Minibinder mutants against a Paenibacillus acetyltransferase domain protein

The target is an acetyltransferase domain protein from Paenibacillus.

Target sequence: MNTRMAVSVNEVTKEQVQAAIDFMVGIRSEVFPMLQNDPLPKDMADFEQVYLGPEDASFFVASAEDGRVVGTIGVLRYDDRIEAIRGRYNQESVAEIVRCFVGPAARRAGVGSLLFRKAANFAMDAGYPMLYLHTHHFLSGAVAFWQRQGFSIFLDQRDDWETIHMERSKSCSIE

Starting binder sequence: MFKIRYVIYEGETFAIVQWRSKNTGKLEYALYPPGGDATPVVTAENFEEAAEELFRRYEELLAQ

Structure prediction before any mutation:
């Protein structure tokens, strides 16, 4: 199938913030239905303060030609909040990749890779020596996707969520 | 609180995730196909009943 959606990826503008939040809430309810009754996460509730205020954070959106958000990715300074890996990164800053969501219409069109490339370029330009993320074994294809982006598993937590912790110590070439 | 089982269906590995709904108190389930999105949520008494309904809905989605 060669039906491709034309998308553009940009650092989110203030005008796009609500559309990005609405997209994330919608796709989060599809991907993590067990969380649908939870309060809005703080990074969404305080989006501008979290992603747009700090110079070492950013958020990117993939947009269809009609302006509809069809994908997201965020970059944050990792705050050492996760007990299972506490202290692993205490000697240097690490960029945490978060909220990487791609809508069903944009899947198989390379949008996830395009979003990650923007996030990785931002992290490199901001001076981060390392990228960190976590995912879950039950999200079919997620670990493999991140391995293709150069991440390696450093901890299989074996908790109820089957959390997989991954890192990438060097950015790939960006030219 | 939350349980995951892996099921082989037509040669592929699927995950079925179970949780208890905060709103209704009932057990809810979602199916995670290889390479795809979770199916719509179902309510069921147990994994076996859930799997039957989840795979029925999955086949309906494939037929569209």
């Amino acid at each position: 199938m060669n039906t491709r959606m034309a998308v553009s990826v940009n650092e989110v503008t203030k005008e796009q913030v609500q559309a990005a939040i609405d997209f994330m809430v919608g796709i989060r309810s599809e991907v993590f239905p067990m969380l649908q009754n939870d309060p809005l996460p703080k990074d969404m509730a305080d989006f501008e303060q979290v992603y747009l205020g700090p110079e070492d954070a950013s958020f990117f959106v993939a947009s269809a030609e009609d302006g509809r958000v069809v994908g997201t990715i965020g970059v944050l300074r990792y705050d050492d909040r996760i007990e299972a890996i506490r202290g692993r990164y205490n000697q240097e800053s690490v960029a945490e990749i978060v909220r990487c969501f791609v809508g069903p219409a944009a899947r198989r069109a390379g949008v996830g890779s395009l979003l990650f490339r923007k996030a990785a370029n931002f992290a490199m330009d901001a001076g981060y020596p390392m990228l960190y993320l976590h995912t879950h074994h039950f999200l079919s294809g997620a670990v493999a996707f991140w391995q293709r982006q150069g991440f390696s598993i450093f901890l299989d937590q074996r908790d109820d969520w089957e959390t997989i912790h991954m890192e990438r110590s060097k950015s790939c070439s960006i030219e | 609180m939350f349980k995951i089982r892996y099921v082989i269906y037509e040669g592929e590995t699927f995950a079925i995730v179970q949780w208890r709904s905060k709103n209704t108190g009932k057990l809810e389930y979602a199916l995670y196909p290889p390479g795809g999105d979770a199916t719509p949520v179902v309510t069921a008494e147990n994994f076996e009943e859930a799997a039957e309904e989840l795979f029925r809905r999955y086949e309906e989605l494939l037929a569209q």

All structures and outcomes here come from computational predictions of the binding interface, not from measurements.

The first mutant changes F to V at position 2, in a binder loop where the phenylalanine rests on target M34, F138, D160 and W161. In a word, predicted binding is better, and this becomes the parent sequence. Valine keeps only D160 and W161, suggesting that a large ring fits poorly despite its longer reach.

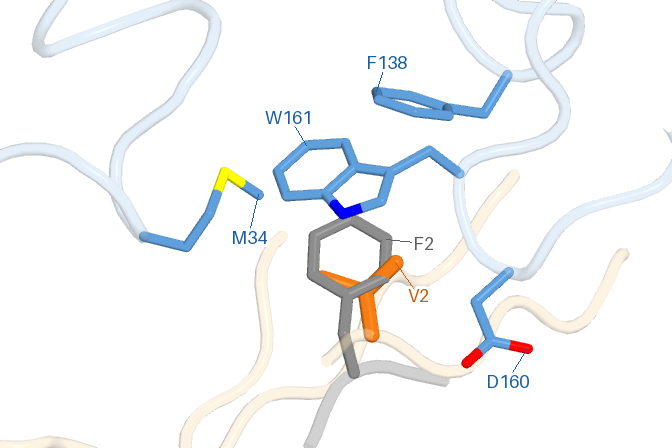
F to V at position 2, with the old side chain gray, the new one orange and target M34, F138, D160 and W161 blue. Here and below, any dashes link polar atoms that lie close in one sampled model; the description keeps to bonds found in a majority of the models.

Y to F at position 6 alters a first-strand tyrosine that packs against target E162 and hydrogen bonds to it. The modelled grip loosens sharply. Phenylalanine touches target H137 and E162 but has no donor for the carboxylate, which probably explains the loss.

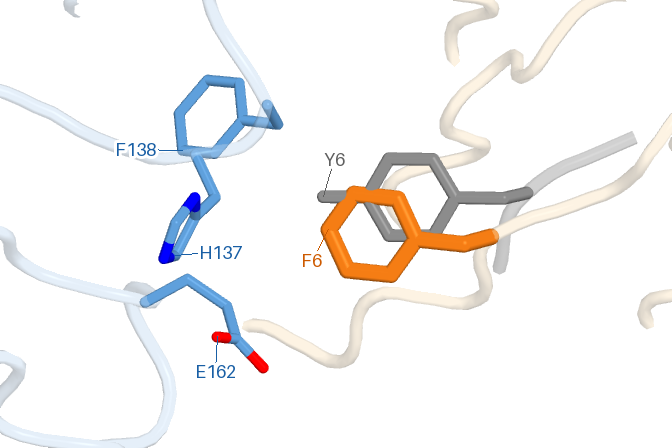
Y to F at position 6, beside target H137, F138 and E162.

Y to W at position 32 replaces a third-strand tyrosine that lies against target V31, F138 and L139 and hydrogen bonds to the V31 backbone. This mutant is predicted to bind far less tightly than the parent sequence. Tryptophan trades V31 for target P33 and M34, while binder D37 and A38 gain contacts with target E30. These apparently cannot replace the hydroxyl's bond.

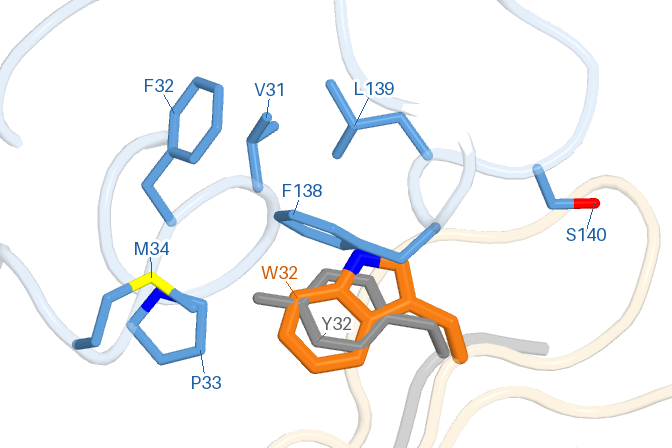
Y to W at position 32, among target V31, P33, M34, F138 and L139.

I to V at position 4 shortens a first-strand side chain that touches target F138, W161 and E162. The computed verdict is worse. Valine no longer reaches W161, and binder V2 shifts from target D160 to M34, so the missing methyl group may help seat this end of the binder.

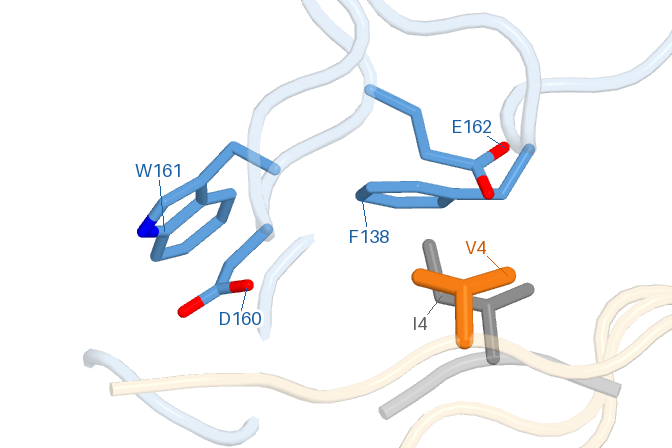
I to V at position 4, with target F138, D160, W161 and E162.

I to L at position 4 rearranges the same side chain, again starting from contacts with target F138, W161 and E162. The predicted hold weakens greatly. Leucine also misses W161 despite matching isoleucine in size, which suggests that shape matters, perhaps along with the preference of strands for beta-branched residues.

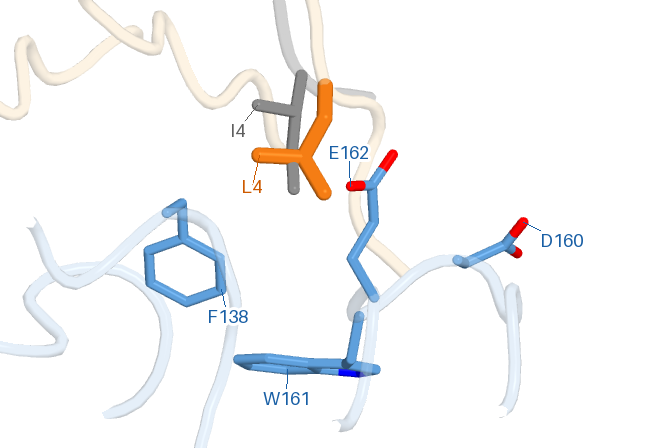
I to L at position 4, with target F138, D160, W161 and E162.

Y to W at position 6 enlarges the ring that hydrogen bonds to target E162. The mutant is expected to bind about as tightly as the parent sequence, which keeps its tyrosine. Tryptophan lies against target H137, F138 and E162 and preserves the bond, supporting the idea that this site needs a donor.

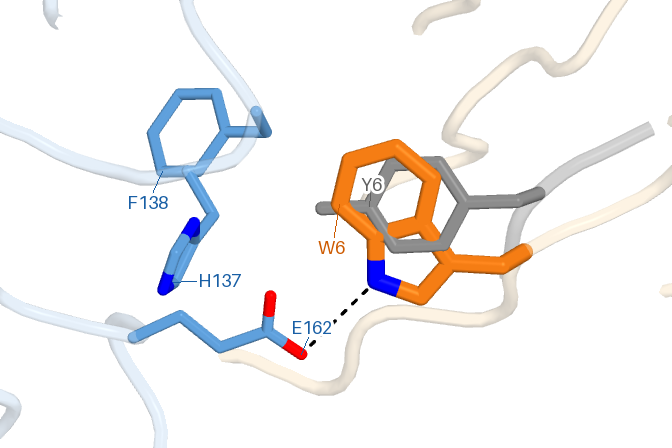
Y to W at position 6, beside target H137, F138 and E162.

I to H at position 4 comes with A to L at position 15, on the second strand. Both original residues touch target F138, and the isoleucine also meets W161 and E162. In short, the prediction is much worse. No reliable binding arrangement emerges, so contacts cannot explain the result or assign it to either mutation.

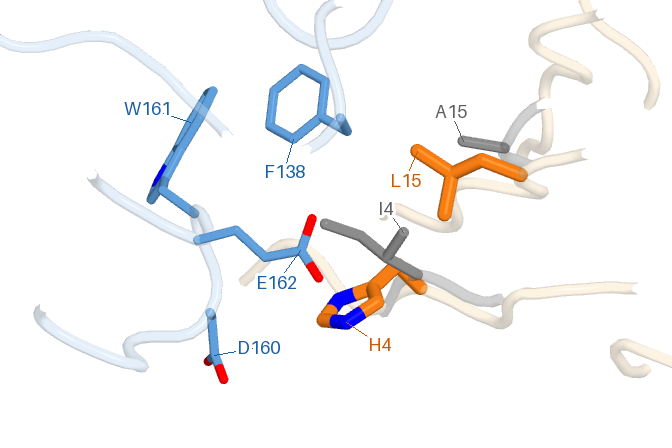
I to H at position 4 and A to L at position 15, near target F138, D160, W161 and E162.

I to K at position 4 is paired with A to L at position 38. The isoleucine sits against target F138, W161 and E162, and the loop alanine against P33. The computed grip slackens greatly. Lysine loses W161 but bonds to the target D160 backbone, while leucine only grazes target E30. Binder D37 gains a salt bridge to target R108, and binder A15 leaves F138. Lost nonpolar packing may outweigh the polar gains, though neither mutation is tested alone.

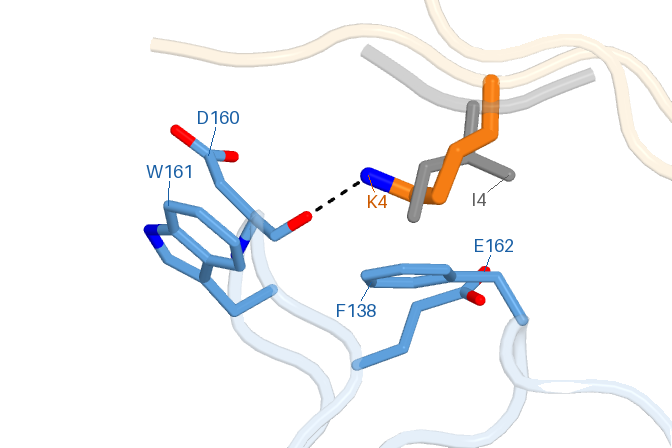
I to K at position 4, with target F138, D160, W161 and E162.

V to Y at position 17 accompanies D to Y at position 37. The second-strand valine touches target F138, while the loop aspartate forms a salt bridge with target R107 near the like-charged E30. Predicted binding is far weaker than for the parent sequence. The binder's placement is uncertain, leaving crowding at F138 and a lost salt bridge as guesses only.

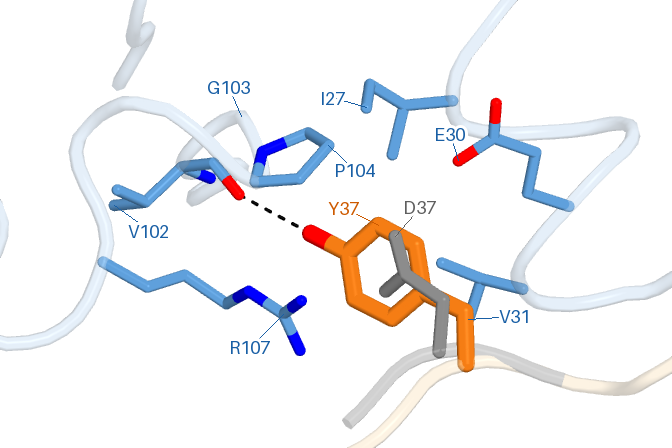
D to Y at position 37, near target E30, V31 and R107.

A to M at position 30 is combined with P to V at position 40. The third-strand alanine just brushes target P33, and the loop proline has no lasting target contact. The prediction, in a word, is better, and both mutations join the parent sequence. Methionine now packs against P33, valine makes no consistent contact, and the binder G35 backbone bonds to target R108. Covering P33 with a longer nonpolar side chain plausibly helps, but so might a change in the loop.

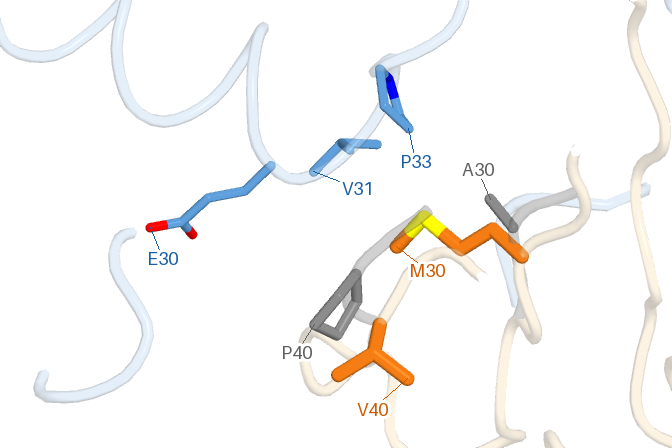
A to M at position 30 and P to V at position 40, with target E30, V31 and P33.

Y to I at position 32 removes the tyrosine that bonds to the target V31 backbone and contacts V31, F138 and L139. The modelled grip becomes much looser. Isoleucine retains only F138. Binder I4 and A15 lose target W161 and F138 respectively, and binder G35 switches from target R108 to S140. Tyrosine seems to position its neighbours as well as supplying a bond.

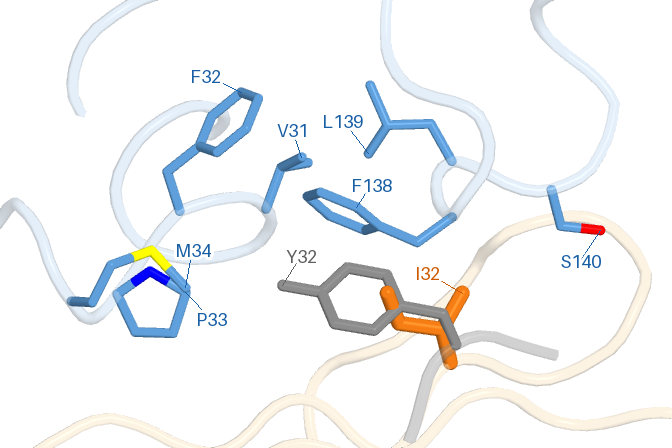
Y to I at position 32, among target V31, F138, L139 and S140.

W to Y at position 19 comes with A to G at position 38. The second-strand tryptophan covers target P33 and M34, while the alanine now only skims target E30 and R107. This mutant is computed to bind much less tightly than the parent sequence. It has no dependable docked structure, so the cause, and each mutation's share, remain open.

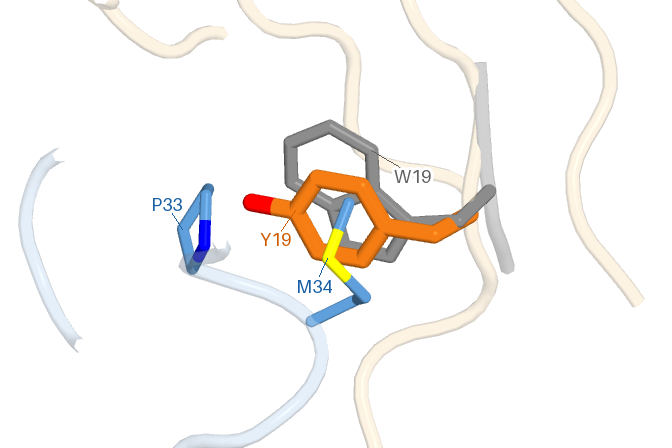
W to Y at position 19, beside target P33 and M34.

A to L at position 15 and Y to R at position 32 change two residues touching target F138, with the tyrosine also engaging V31 and L139. Summed up, the prediction is far worse. The complex is too uncertain to interpret, although the result agrees with the earlier replacements of binder Y32.

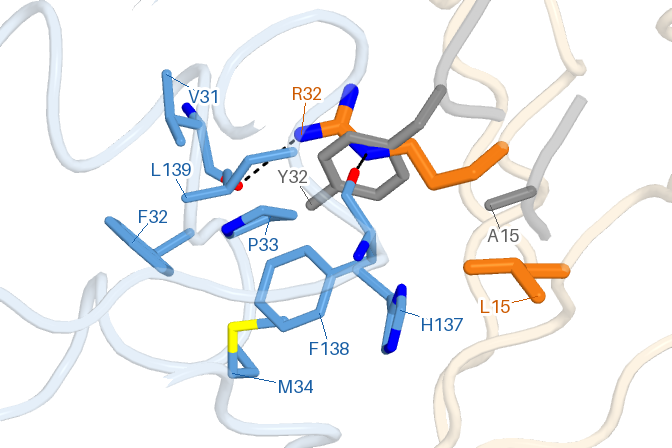
Y to R at position 32 and A to L at position 15, near target V31, H137, F138 and L139.

Y to E at position 32 is paired with A to S at position 38. The tyrosine engages target V31, F138 and L139, and the alanine lightly touches E30 and R107. The expected grip loosens markedly. Glutamate instead contacts target S140 and bonds to its backbone, serine finds no stable partner, and binder V2 gains target M34. Binder I4 and A15 again lose target W161 and F138. A charge probably suits this nonpolar patch poorly, though serine may contribute.

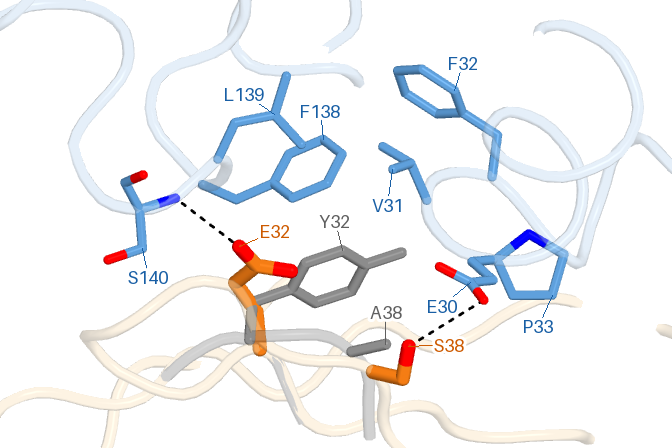
Y to E at position 32 and A to S at position 38, with target E30, V31, F138, L139 and S140.

P to R at position 34 replaces a loop proline whose backbone hydrogen bonds to target S140. Modelled binding falls far below that of the parent sequence. With no trustworthy placement, contacts offer no explanation, but proline's rigidity may hold the loop in shape.

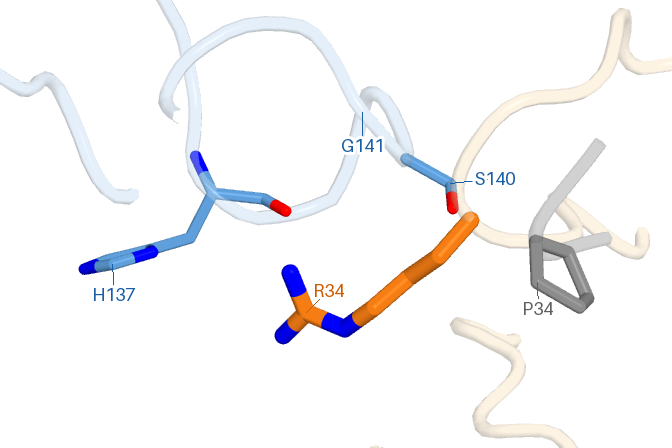
P to R at position 34, overlaid on the parent's pose, near target H137, S140 and G141.

V to L at position 2 lengthens the loop residue lying against target D160 and W161. In a word, the computed result is better, and leucine enters the parent sequence. It keeps both contacts, reaches target M34 and bonds through its backbone to D160, although binder I4 loses W161. Leucine appears to offer more reach than valine without phenylalanine's bulk.

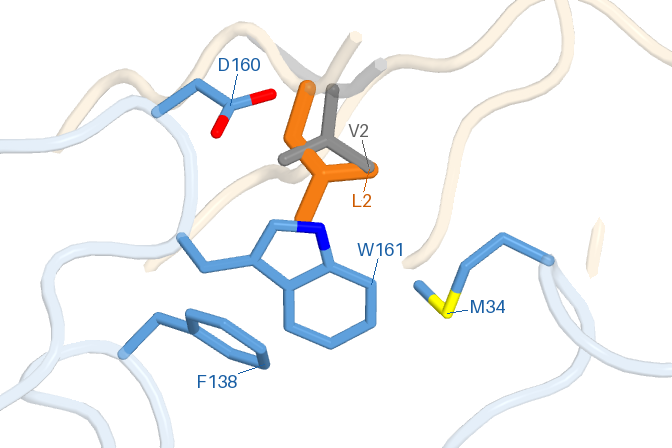
V to L at position 2, with target M34, F138, D160 and W161.

The best design overall carries F to L at position 2, A to M at position 30 and P to V at position 40. Its interface is modelled with confidence, and it is predicted to bind far better than the start.

Final sequence: MLKIRYVIYEGETFAIVQWRSKNTGKLEYMLYPPGGDATVVVTAENFEEAAEELFRRYEELLAQ

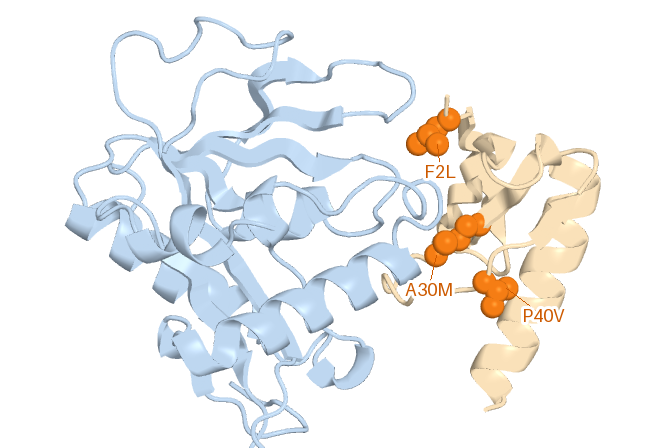
The final complex, with the target pale blue, the binder pale orange and side chains that differ from the start as orange spheres.

The predictions favor closely fitted nonpolar side chains around target F138, P33 and M34, secured by hydrogen bonds. On the binder, position 32 prefers tyrosine, which bonds to the target V31 backbone, and position 6 prefers an aromatic donor for target E162, either tyrosine or tryptophan. Isoleucine does best at position 4, and leucine leads valine and then phenylalanine at position 2. Methionine at 30 and valine at 40 are favored as a pair, and proline is worth keeping at 34.

The best model also retains binder A15 and V17 against target F138, binder W19 over target P33 and M34, and binder D37 paired with target R107, though these are changed only in double mutants. The predictions argue against removing the donor at position 6, reshaping position 4 or replacing the tyrosine at 32, even when the substitute picks up new contacts.